Researcher: The target is a G5P family DNA-binding protein from Vibrio: MLVIEVAPEDVKVTTRIIPARGDNPARTVYDQTVLFRMGGRSIIESRLSHDSENDRLEAGLYTLDGSSYQINNFGGAELKKGYQQTIIPLKQAIAPFMNSLK

The starting nanobody, numbered sequentially along its chain, is: EVQLVESGGGLVQPGGSLRLSCAASGFTIDDYRMAWFRQAPGKEREFVAESRKGRSPNYGASVVGRFTMSRDDSKNTVYLQMNSLRAEDTAVYYCAARDLSIFSDYFDYWGQGTLVTVSS

Co-folded model of the target and the binder:
């Protein structure tokens, strides 16, 4: 299971200016460091860019909601494109299944 | 060919309401971040609202609580409901689209704009 971790020190966001270009005004985006806990020994530090400070993740453990995956024409499970993926709290993701884990 | 066509602008009194529409053609809005911007005379273009499928909209600080953005996928159209209008809301309102399937931070498609005038 993919686990995404936001450490307490990583709740903060770093602002970054996207410069104006043509009809586009300058925009501020909000970068947040997260850890992707890939299976085995792999832990990858990555960056989430938010268009609003209100989109930042609180400290905790997260995963991808099942809606982030699709079944292809050959019956294989595959990840959707990044913009179609939804990060949810890990507790929320497992809560419906806790009774079935007995 | 990609096109964005705004409509619904006009003259309205302070405290009034107005609903803008942006009809998209040449693409489906599902894979796009749709946005509203506005530009008053002599001012820089200002972010108003944005929407992407499956997410709550985000709003500029000057309009939060008064404006509501929505989508109608069956009509390939986005809307901006503007309530409690003020004189400072007077501007040309632009619909814009950013393709989320490519790595770009910029809105590449823009409508021609629709004028909203808030005056007594």
């Amino acid at each position: 299971m993919l686990v995404i971790e936001v450490a307490p020190e990583d709740v903060k966001v770093t602002t970054r200016i996207i410069p104006a270009r043509g009809d586009n005004p300058a925009r501020t985006v909000y970068d947040q460091t997260v850890l992707f806990r890939m299976g085995g020994r792999s832990i990858i530090e990555s960056r989430l860019s938010h268009d609003s400070e209100n989109d930042r993740l609180e400290a905790g453990l997260y995963t991808l909601d099942g809606s982030s995956y699709q079944i292809n024409n050959f019956g294989g499970a595959e990840l959707k494109k990044g913009y179609q993926q939804t990060i949810i709290p890990l507790k929320q993701a497992i809560a419906p299944f806790m009774n079935s884990l007995k | 060919e990609v096109q964005l066509v705004e409509s619904g602008g006009g003259l309205v009194q302070p405290g009034g309401s107005l609903r803008l529409s942006c009809a998209a053609s040449g693409f489906t809005i599902d894979d796009y971040r749709m946005a509203w911007f506005r530009q008053a005379p002599g001012k820089e273009r200002e972010f108003v609202a944005e929407s992407r499928k499956g997410r709550s909209p985000n709003y500029g600080a000057s309009v939060v609580g008064r404006f509501t953005m929505s989508r109608d996928d069956s009509k390939n159209t986005v809307y901006l409901q503007m309530n409690s209008l003020r004189a400072e809301d007077t501007a040309v309102y632009y619909c814009a689209a950013r393709d989320l399937s490519i790595f770009s931070d910029y809105f590449d498609y823009w409508g021609q704009g629709t004028l909203v005038t808030v005056s007594s």

All structures and binding outcomes here are computed, not measured.

The first trial is N58D+L100I. In the binder, N58 in CDR2 rests against target S52 and hydrogen-bonds to target D55, while L100 in CDR3 touches target Y83. Is this variant predicted to bind more strongly than the starting design?

Modeller: No, more weakly. Its pose is too uncertain to assign contacts. An aspartate might repel target D55, but either substitution could be responsible.

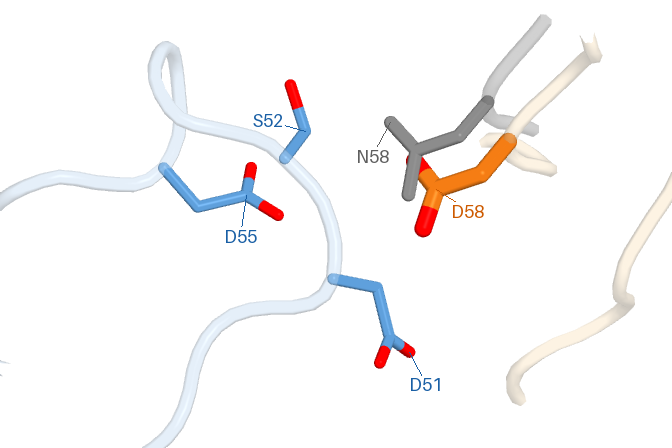
N58D beside target D51, S52 and D55, with the old side chain gray, the new one orange and target residues blue. The close-ups each come from a single predicted structure, whose polar contacts are dashed; a bond that most other predictions lack is treated as absent in the text.

Researcher: Binder R55 in CDR2 grazes target Q85. F107 in CDR3 lies against target R27, and its backbone hydrogen-bonds to target N24. If we make R55K+F107M, do we lose predicted affinity?

Modeller: Yes, predicted affinity falls, and no reliable pose emerges. Methionine may miss the flat contact a ring offers arginine, though R55K could also contribute.

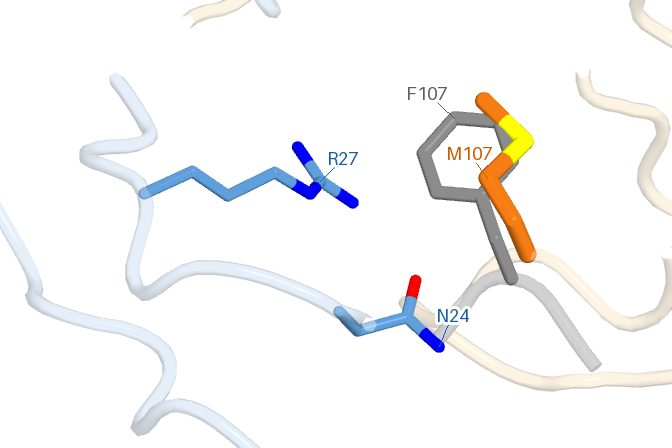
F107M with target N24 and R27.

Researcher: Binder Y106 in CDR3 nestles against target I18, R21 and N24 and hydrogen-bonds to the backbone of target P19. Is Y106Q predicted to bind worse than the starting design?

Modeller: Yes, far worse. The variant cannot be placed confidently. Glutamine can form hydrogen bonds, but probably cannot replace the broad surface of the ring.

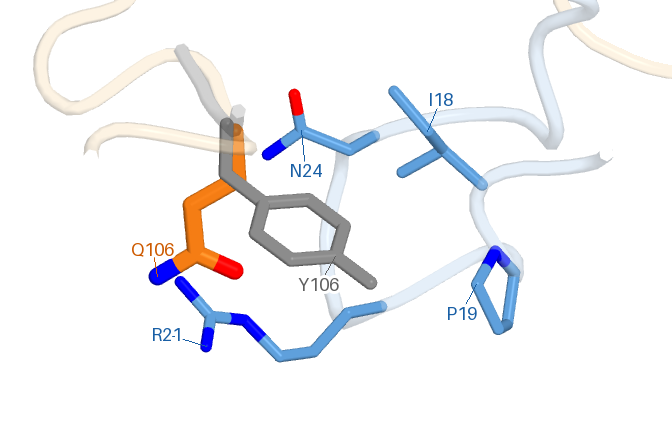
Y106Q overlaid on the earlier pose, with target I18, P19, R21 and N24.

Researcher: In CDR3, R98 forms a salt bridge with target D51 near the like-charged target R27, and S101 touches target Y83. Tell me whether R98K+S101Y affects modelled binding.

Modeller: It seems to: modelled binding weakens, and the new contacts are uncertain. Lysine keeps the charge but may reach the aspartate less well, or the tyrosine may crowd the loop.

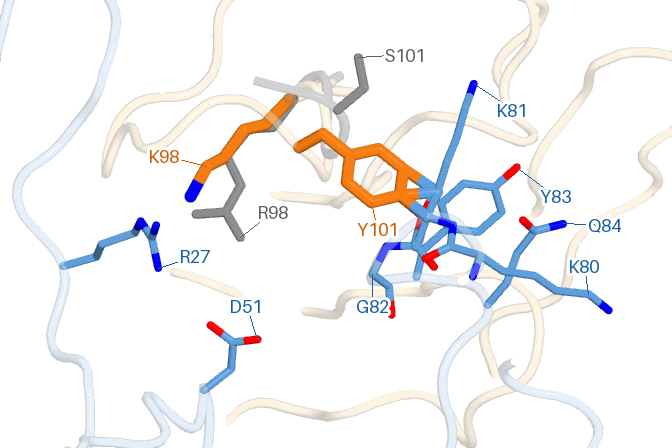
R98K+S101Y with target R27, D51 and K80 through Q84.

Researcher: Binder R52 in CDR2 hydrogen-bonds to the backbone of target Y83. Is R52W expected to give a stronger binder than the starting design?

Modeller: No, a much weaker one is expected, with no dependable pose. A rigid, bulky tryptophan probably cannot reach that backbone as flexible arginine does.

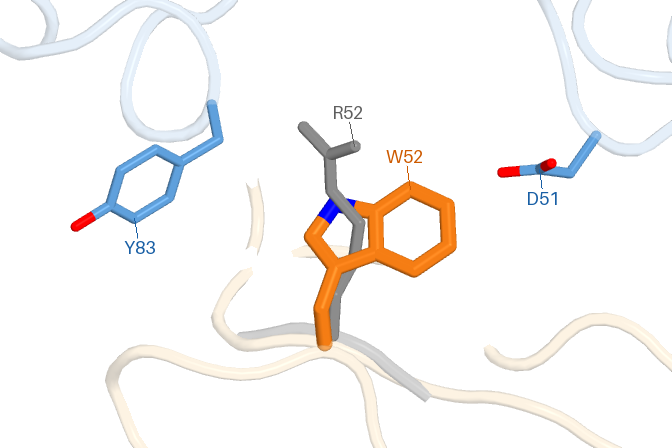
R52W overlaid on the earlier pose, with target D51 and Y83.

Researcher: Binder D31 in CDR1 touches and hydrogen-bonds to target Y83, which binder L100 also contacts. Does D31M+L100V cost us predicted affinity?

Modeller: Yes, it falls, so we still keep the starting design. The pose is unresolved. Methionine gives up aspartate's polar group and valine is shorter than leucine, so either might loosen the hold on target Y83.

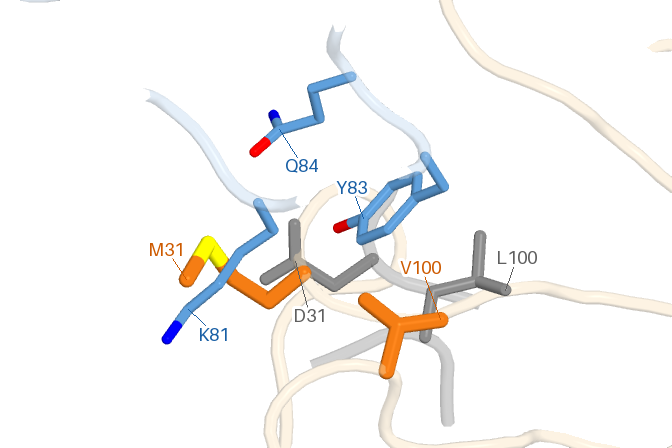
D31M+L100V with target K81, Y83 and Q84.

Researcher: Binder R33 in CDR1 sits against target D51 and forms a salt bridge with it. Is R33L predicted to bind worse than the starting design?

Modeller: No, better, and it becomes the best design so far. Leucine only brushes target D51, and binder F107 loses its contact with target R27, so the contacts don't explain the gain. Perhaps, with binder R98 already pairing with that aspartate, a second arginine costs more to pull out of water than it returns.

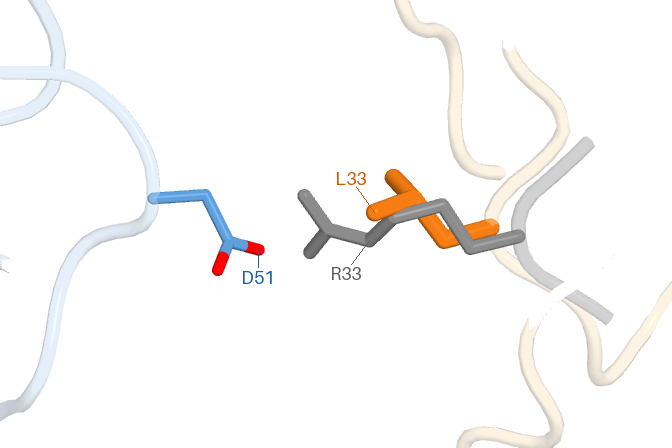
R33L with target D51.

Researcher: Binder S104 in CDR3 has no consistent contact with the target. Tell me whether S104D changes predicted binding.

Modeller: It seems to: predicted binding weakens. Yet the aspartate forms a salt bridge with target R21, and binder R45 and F107 pick up contacts with target P25 and R27, respectively. Those gains don't account for the result, though partly burying a new charge may outweigh them.

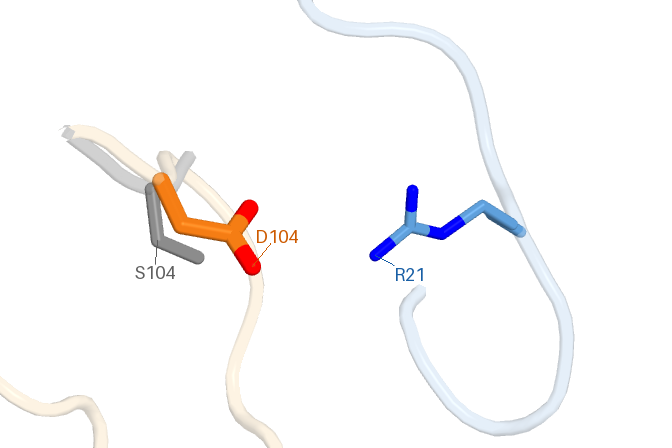
S104D with target R21.

Researcher: Binder L33 only brushes target D51. Is the L33Y variant predicted to bind more strongly than the best design so far?

Modeller: No, far more weakly, so leucine stays. There is no trustworthy pose to inspect, but a large, rigid ring may not fit where leucine and flexible arginine do.

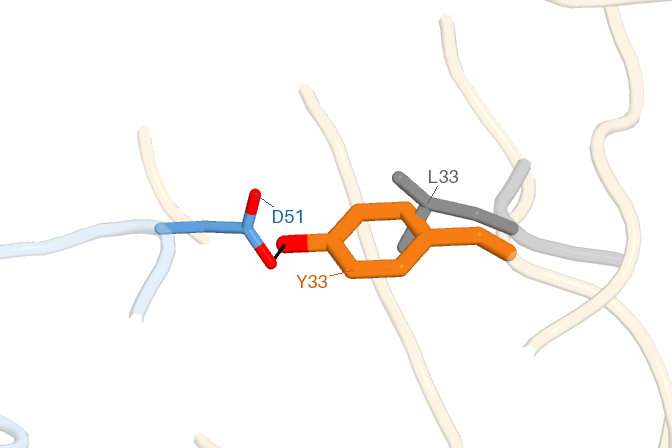
L33Y with target D51.

Researcher: Binder F103 in CDR3 makes no lasting target contact. If we make F103Y, do we lose computed affinity?

Modeller: No, computed affinity rises, and F103Y is carried forward. The tyrosine settles against target G82 and Y83. Binder L100 gains a backbone-to-backbone hydrogen bond with target Y83, binder N58 hydrogen-bonds to target S52, and binder F107 regains target R27. Binder D31 and S101 stop packing against target Y83. The added hydroxyl may favor a loop arrangement that fits this patch better.

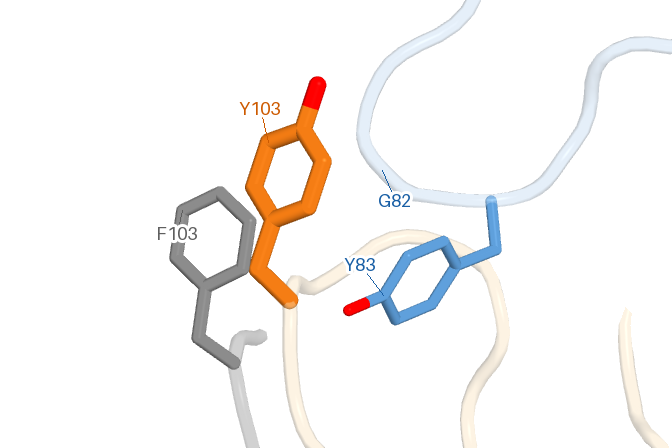
F103Y with target G82 and Y83.

Researcher: Binder S101 now skims target K81, G82 and Q84, while binder Y103 rests on target G82 and Y83. Is S101T+Y103F predicted to bind worse than the best design so far?

Modeller: No, about the same, and it is not adopted. Threonine contacts target Q84, and phenylalanine keeps the tyrosine's packing. Binder R55 gains a hydrogen bond to the backbone of target Q85, while binder N58 loses its bond to target S52. The hydroxyl seems dispensable here, although threonine may be compensating.

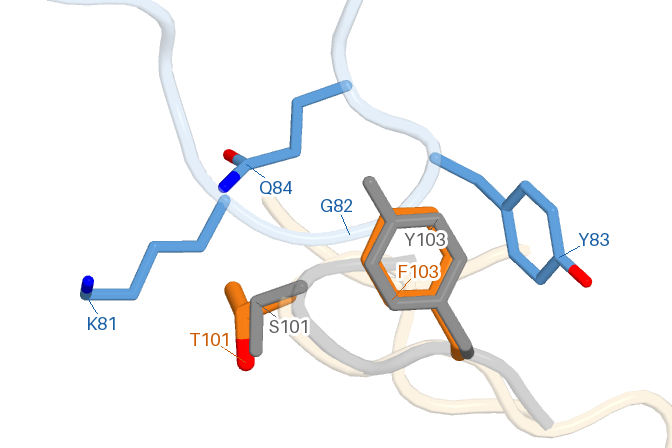
S101T+Y103F with target K81, G82, Y83 and Q84.

Researcher: Binder E50 in CDR2 lies near target D51 and D55, all negatively charged, and binder S104 grazes target Y83. Tell me whether E50D+S104Y affects predicted binding.

Modeller: It seems to: predicted binding weakens sharply, leaving no clear pose. Aspartate keeps the charge with less reach, and tyrosine may be too large for serine's place. Their effects cannot be separated.

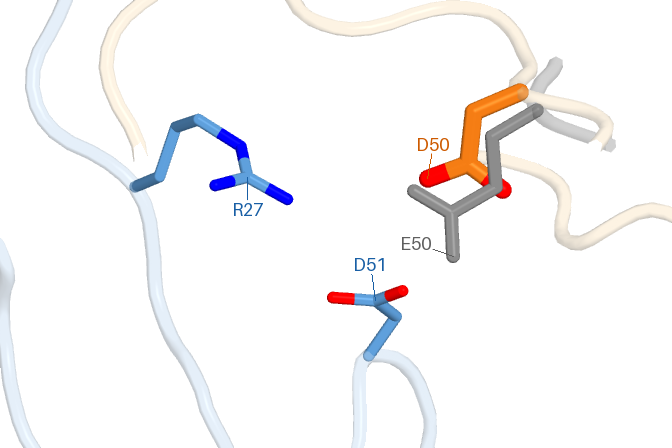
E50D with target R27 and D51.

Researcher: Binder E50 still sits near those target aspartates, and binder F107 contacts target R27 and, through its backbone, target N24. Is E50Y+F107H expected to bind more strongly than the best design so far?

Modeller: No, far more weakly, and its placement is uncertain. Any relief from charge repulsion may be outweighed by tyrosine's bulk or by histidine packing less well than phenylalanine.

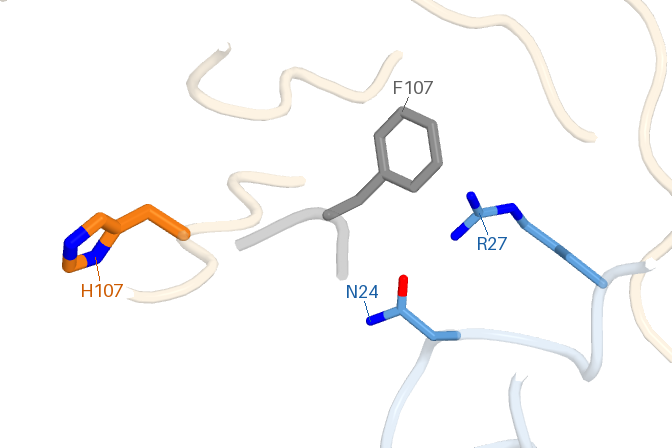
F107H overlaid on the earlier pose, with target N24 and R27.

Researcher: Binder D30 in CDR1 has no stable target contact. D105 in CDR3 touches target I18, and its backbone hydrogen-bonds to target R27. With D30S+D105F, do we lose predicted affinity?

Modeller: No, predicted affinity rises, and both substitutions are kept. Binder F105 retains those contacts and also reaches target V29, S49, D51 and Y83, while binder S30 stays uninvolved. Binder E50 gains a salt bridge with target R27, and binder N58 loses its hydrogen bond to target S52. The ring plausibly fills a partly hydrophobic patch that suits aspartate poorly, but neither substitution is tested alone.

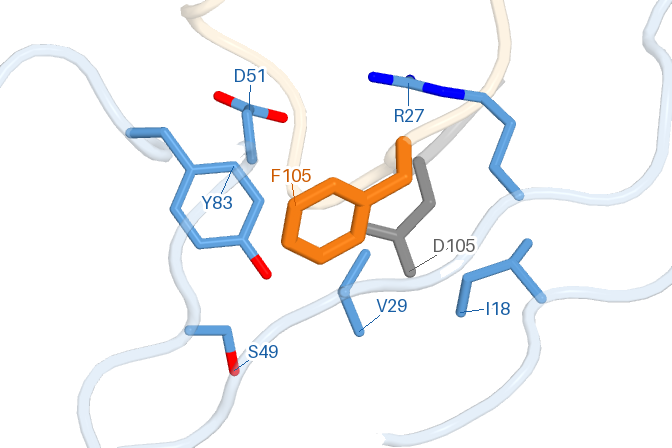
D105F with target I18, R27, V29, S49, D51 and Y83.

Researcher: Binder E50 now pairs with target R27, still near target D51 and D55, and binder Y103 lies against target G82 and Y83. Is E50K+Y103S predicted to bind worse than the best design so far?

Modeller: Yes, much worse, with no reliable pose. Lysine could attract the aspartates but would probably repel target R27, and serine removes the ring's packing surface. Either could be costly.

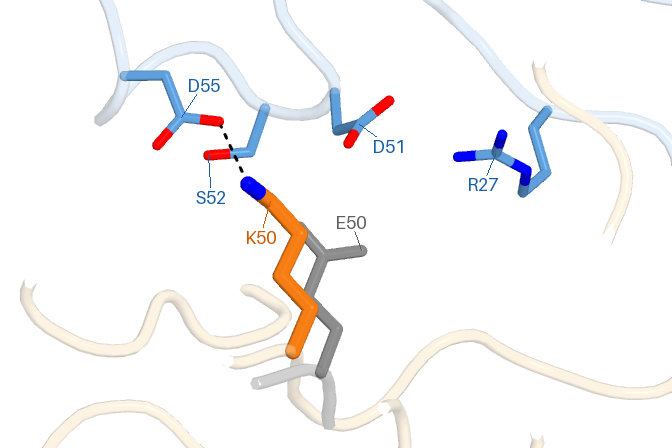
E50K with target R27, D51, S52 and D55.

Researcher: Binder L33 grazes target D51, and binder Y106 contacts target I18, R21 and N24 while hydrogen-bonding to the backbone of target P19. Tell me whether L33F+Y106F alters modelled binding.

Modeller: It seems to: modelled binding weakens. Binder F33 presses against target D51, and binder F106 keeps the packing but lacks the hydrogen bond. The missing hydroxyl may matter, though L33Y suggests that a ring at binder position 33 could also hurt.

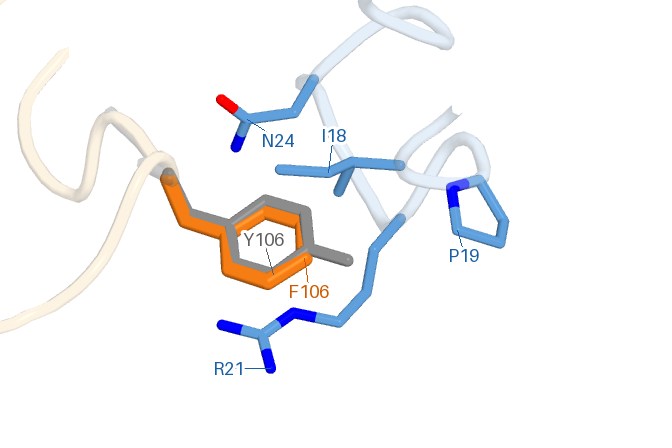
Y106F with target I18, P19, R21 and N24.

Researcher: Binder S101 lightly touches target K81, G82 and Q84. Is S101P predicted to give a stronger binder than the best design so far?

Modeller: No, a far weaker one is predicted. Proline makes no consistent contact, binder L100 loses its backbone hydrogen bond with target Y83, and binder Y103 leaves target G82 and Y83. Proline restricts the backbone and lacks an amide hydrogen, so it probably reshapes the loop that positions those neighbors.

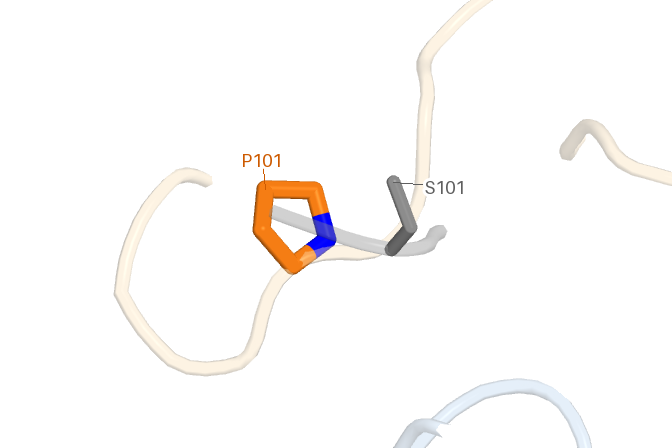
S101P with the old binder overlaid on the new pose and no target residue near enough to draw.

Researcher: Binder R55 makes only glancing contact with target D55 and Q85. If we make R55I, do we lose predicted affinity?

Modeller: Yes, predicted affinity falls steeply, and the pose becomes uncertain. Such faint contacts don't explain this. The positive charge may help at a distance, or branched isoleucine may distort CDR2.

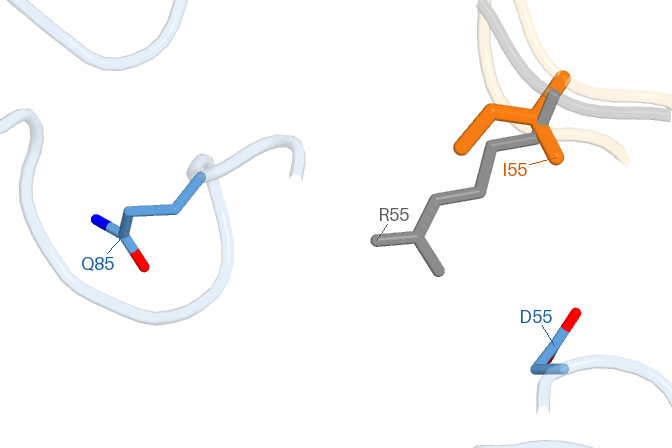
R55I overlaid on the earlier pose, with target D55 and Q85.

Researcher: Binder R52 hydrogen-bonds to the backbone of target Y83, a residue that binder S104 just brushes. Is R52F+S104G predicted to bind worse than the best design so far?

Modeller: Yes, far worse, and it cannot be placed reliably. Phenylalanine's side chain cannot donate that hydrogen bond, which fits the R52W result, though glycine might also make CDR3 too flexible.

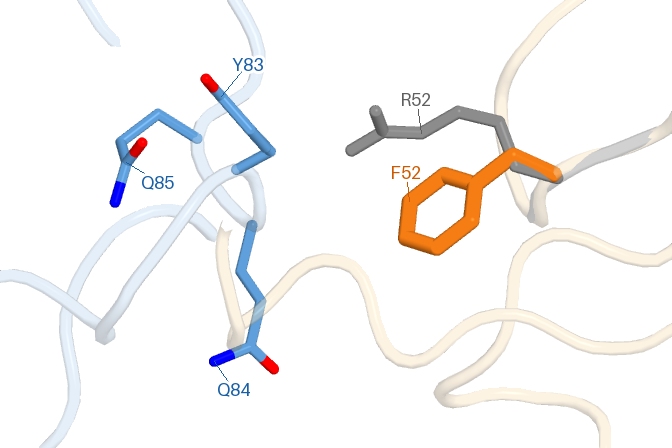
R52F overlaid on the earlier pose, with target Y83, Q84 and Q85.

Researcher: Which design is best overall?

Modeller: The one carrying D30S+R33L+F103Y+D105F. It is predicted to bind far better than the start, with moderate confidence in its interface. Its sequence is: EVQLVESGGGLVQPGGSLRLSCAASGFTISDYLMAWFRQAPGKEREFVAESRKGRSPNYGASVVGRFTMSRDDSKNTVYLQMNSLRAEDTAVYYCAARDLSIYSFYFDYWGQGTLVTVSS

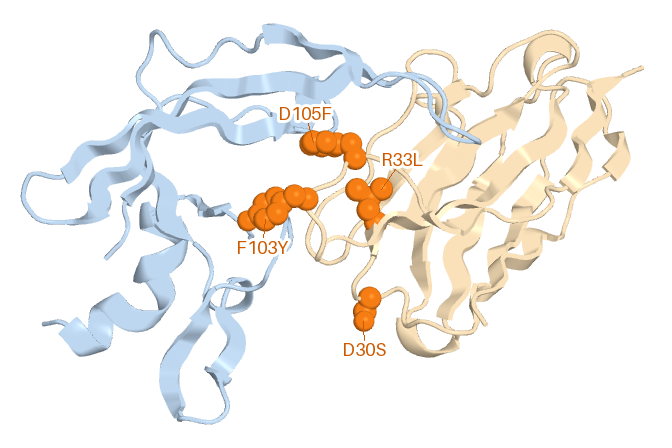
The final complex, with the target pale blue, the binder pale orange and side chains that differ from the start as orange spheres.

Researcher: What does this target want from a binder?

Modeller: The predictions favor an aromatic CDR3. Binder Y103 covers target G82 and Y83, binder F105 spans the patch around target I18, V29 and Y83, and binder Y106 offers both ring and hydroxyl to the target stretch from I18 to N24. Phenylalanine also serves at binder position 103, at least alongside T101. Backbone hydrogen bonds from binder L100, F105 and F107 anchor the loop, which seems to prefer a small polar residue at 101 and serine at 104.

Around that core, they favor keeping binder R52 for the backbone of target Y83, binder N58 for target D55, and the salt bridges from binder E50 to target R27 and binder R98 to target D51, although N58, E50 and R98 are changed only in paired substitutions. Leucine is preferred at binder position 33 and arginine at 55, despite their slight contacts. Framework F37, R45 and W110, never varied, cover target D23 to P25.

The predictions argue against aromatic rings at binder positions 33 and 52, isoleucine at 55, proline at 101, aspartate at 104 and losing the ring at 106. A salt bridge alone is a poor guide here: predicted binding improves when R33L removes one and weakens when S104D adds one.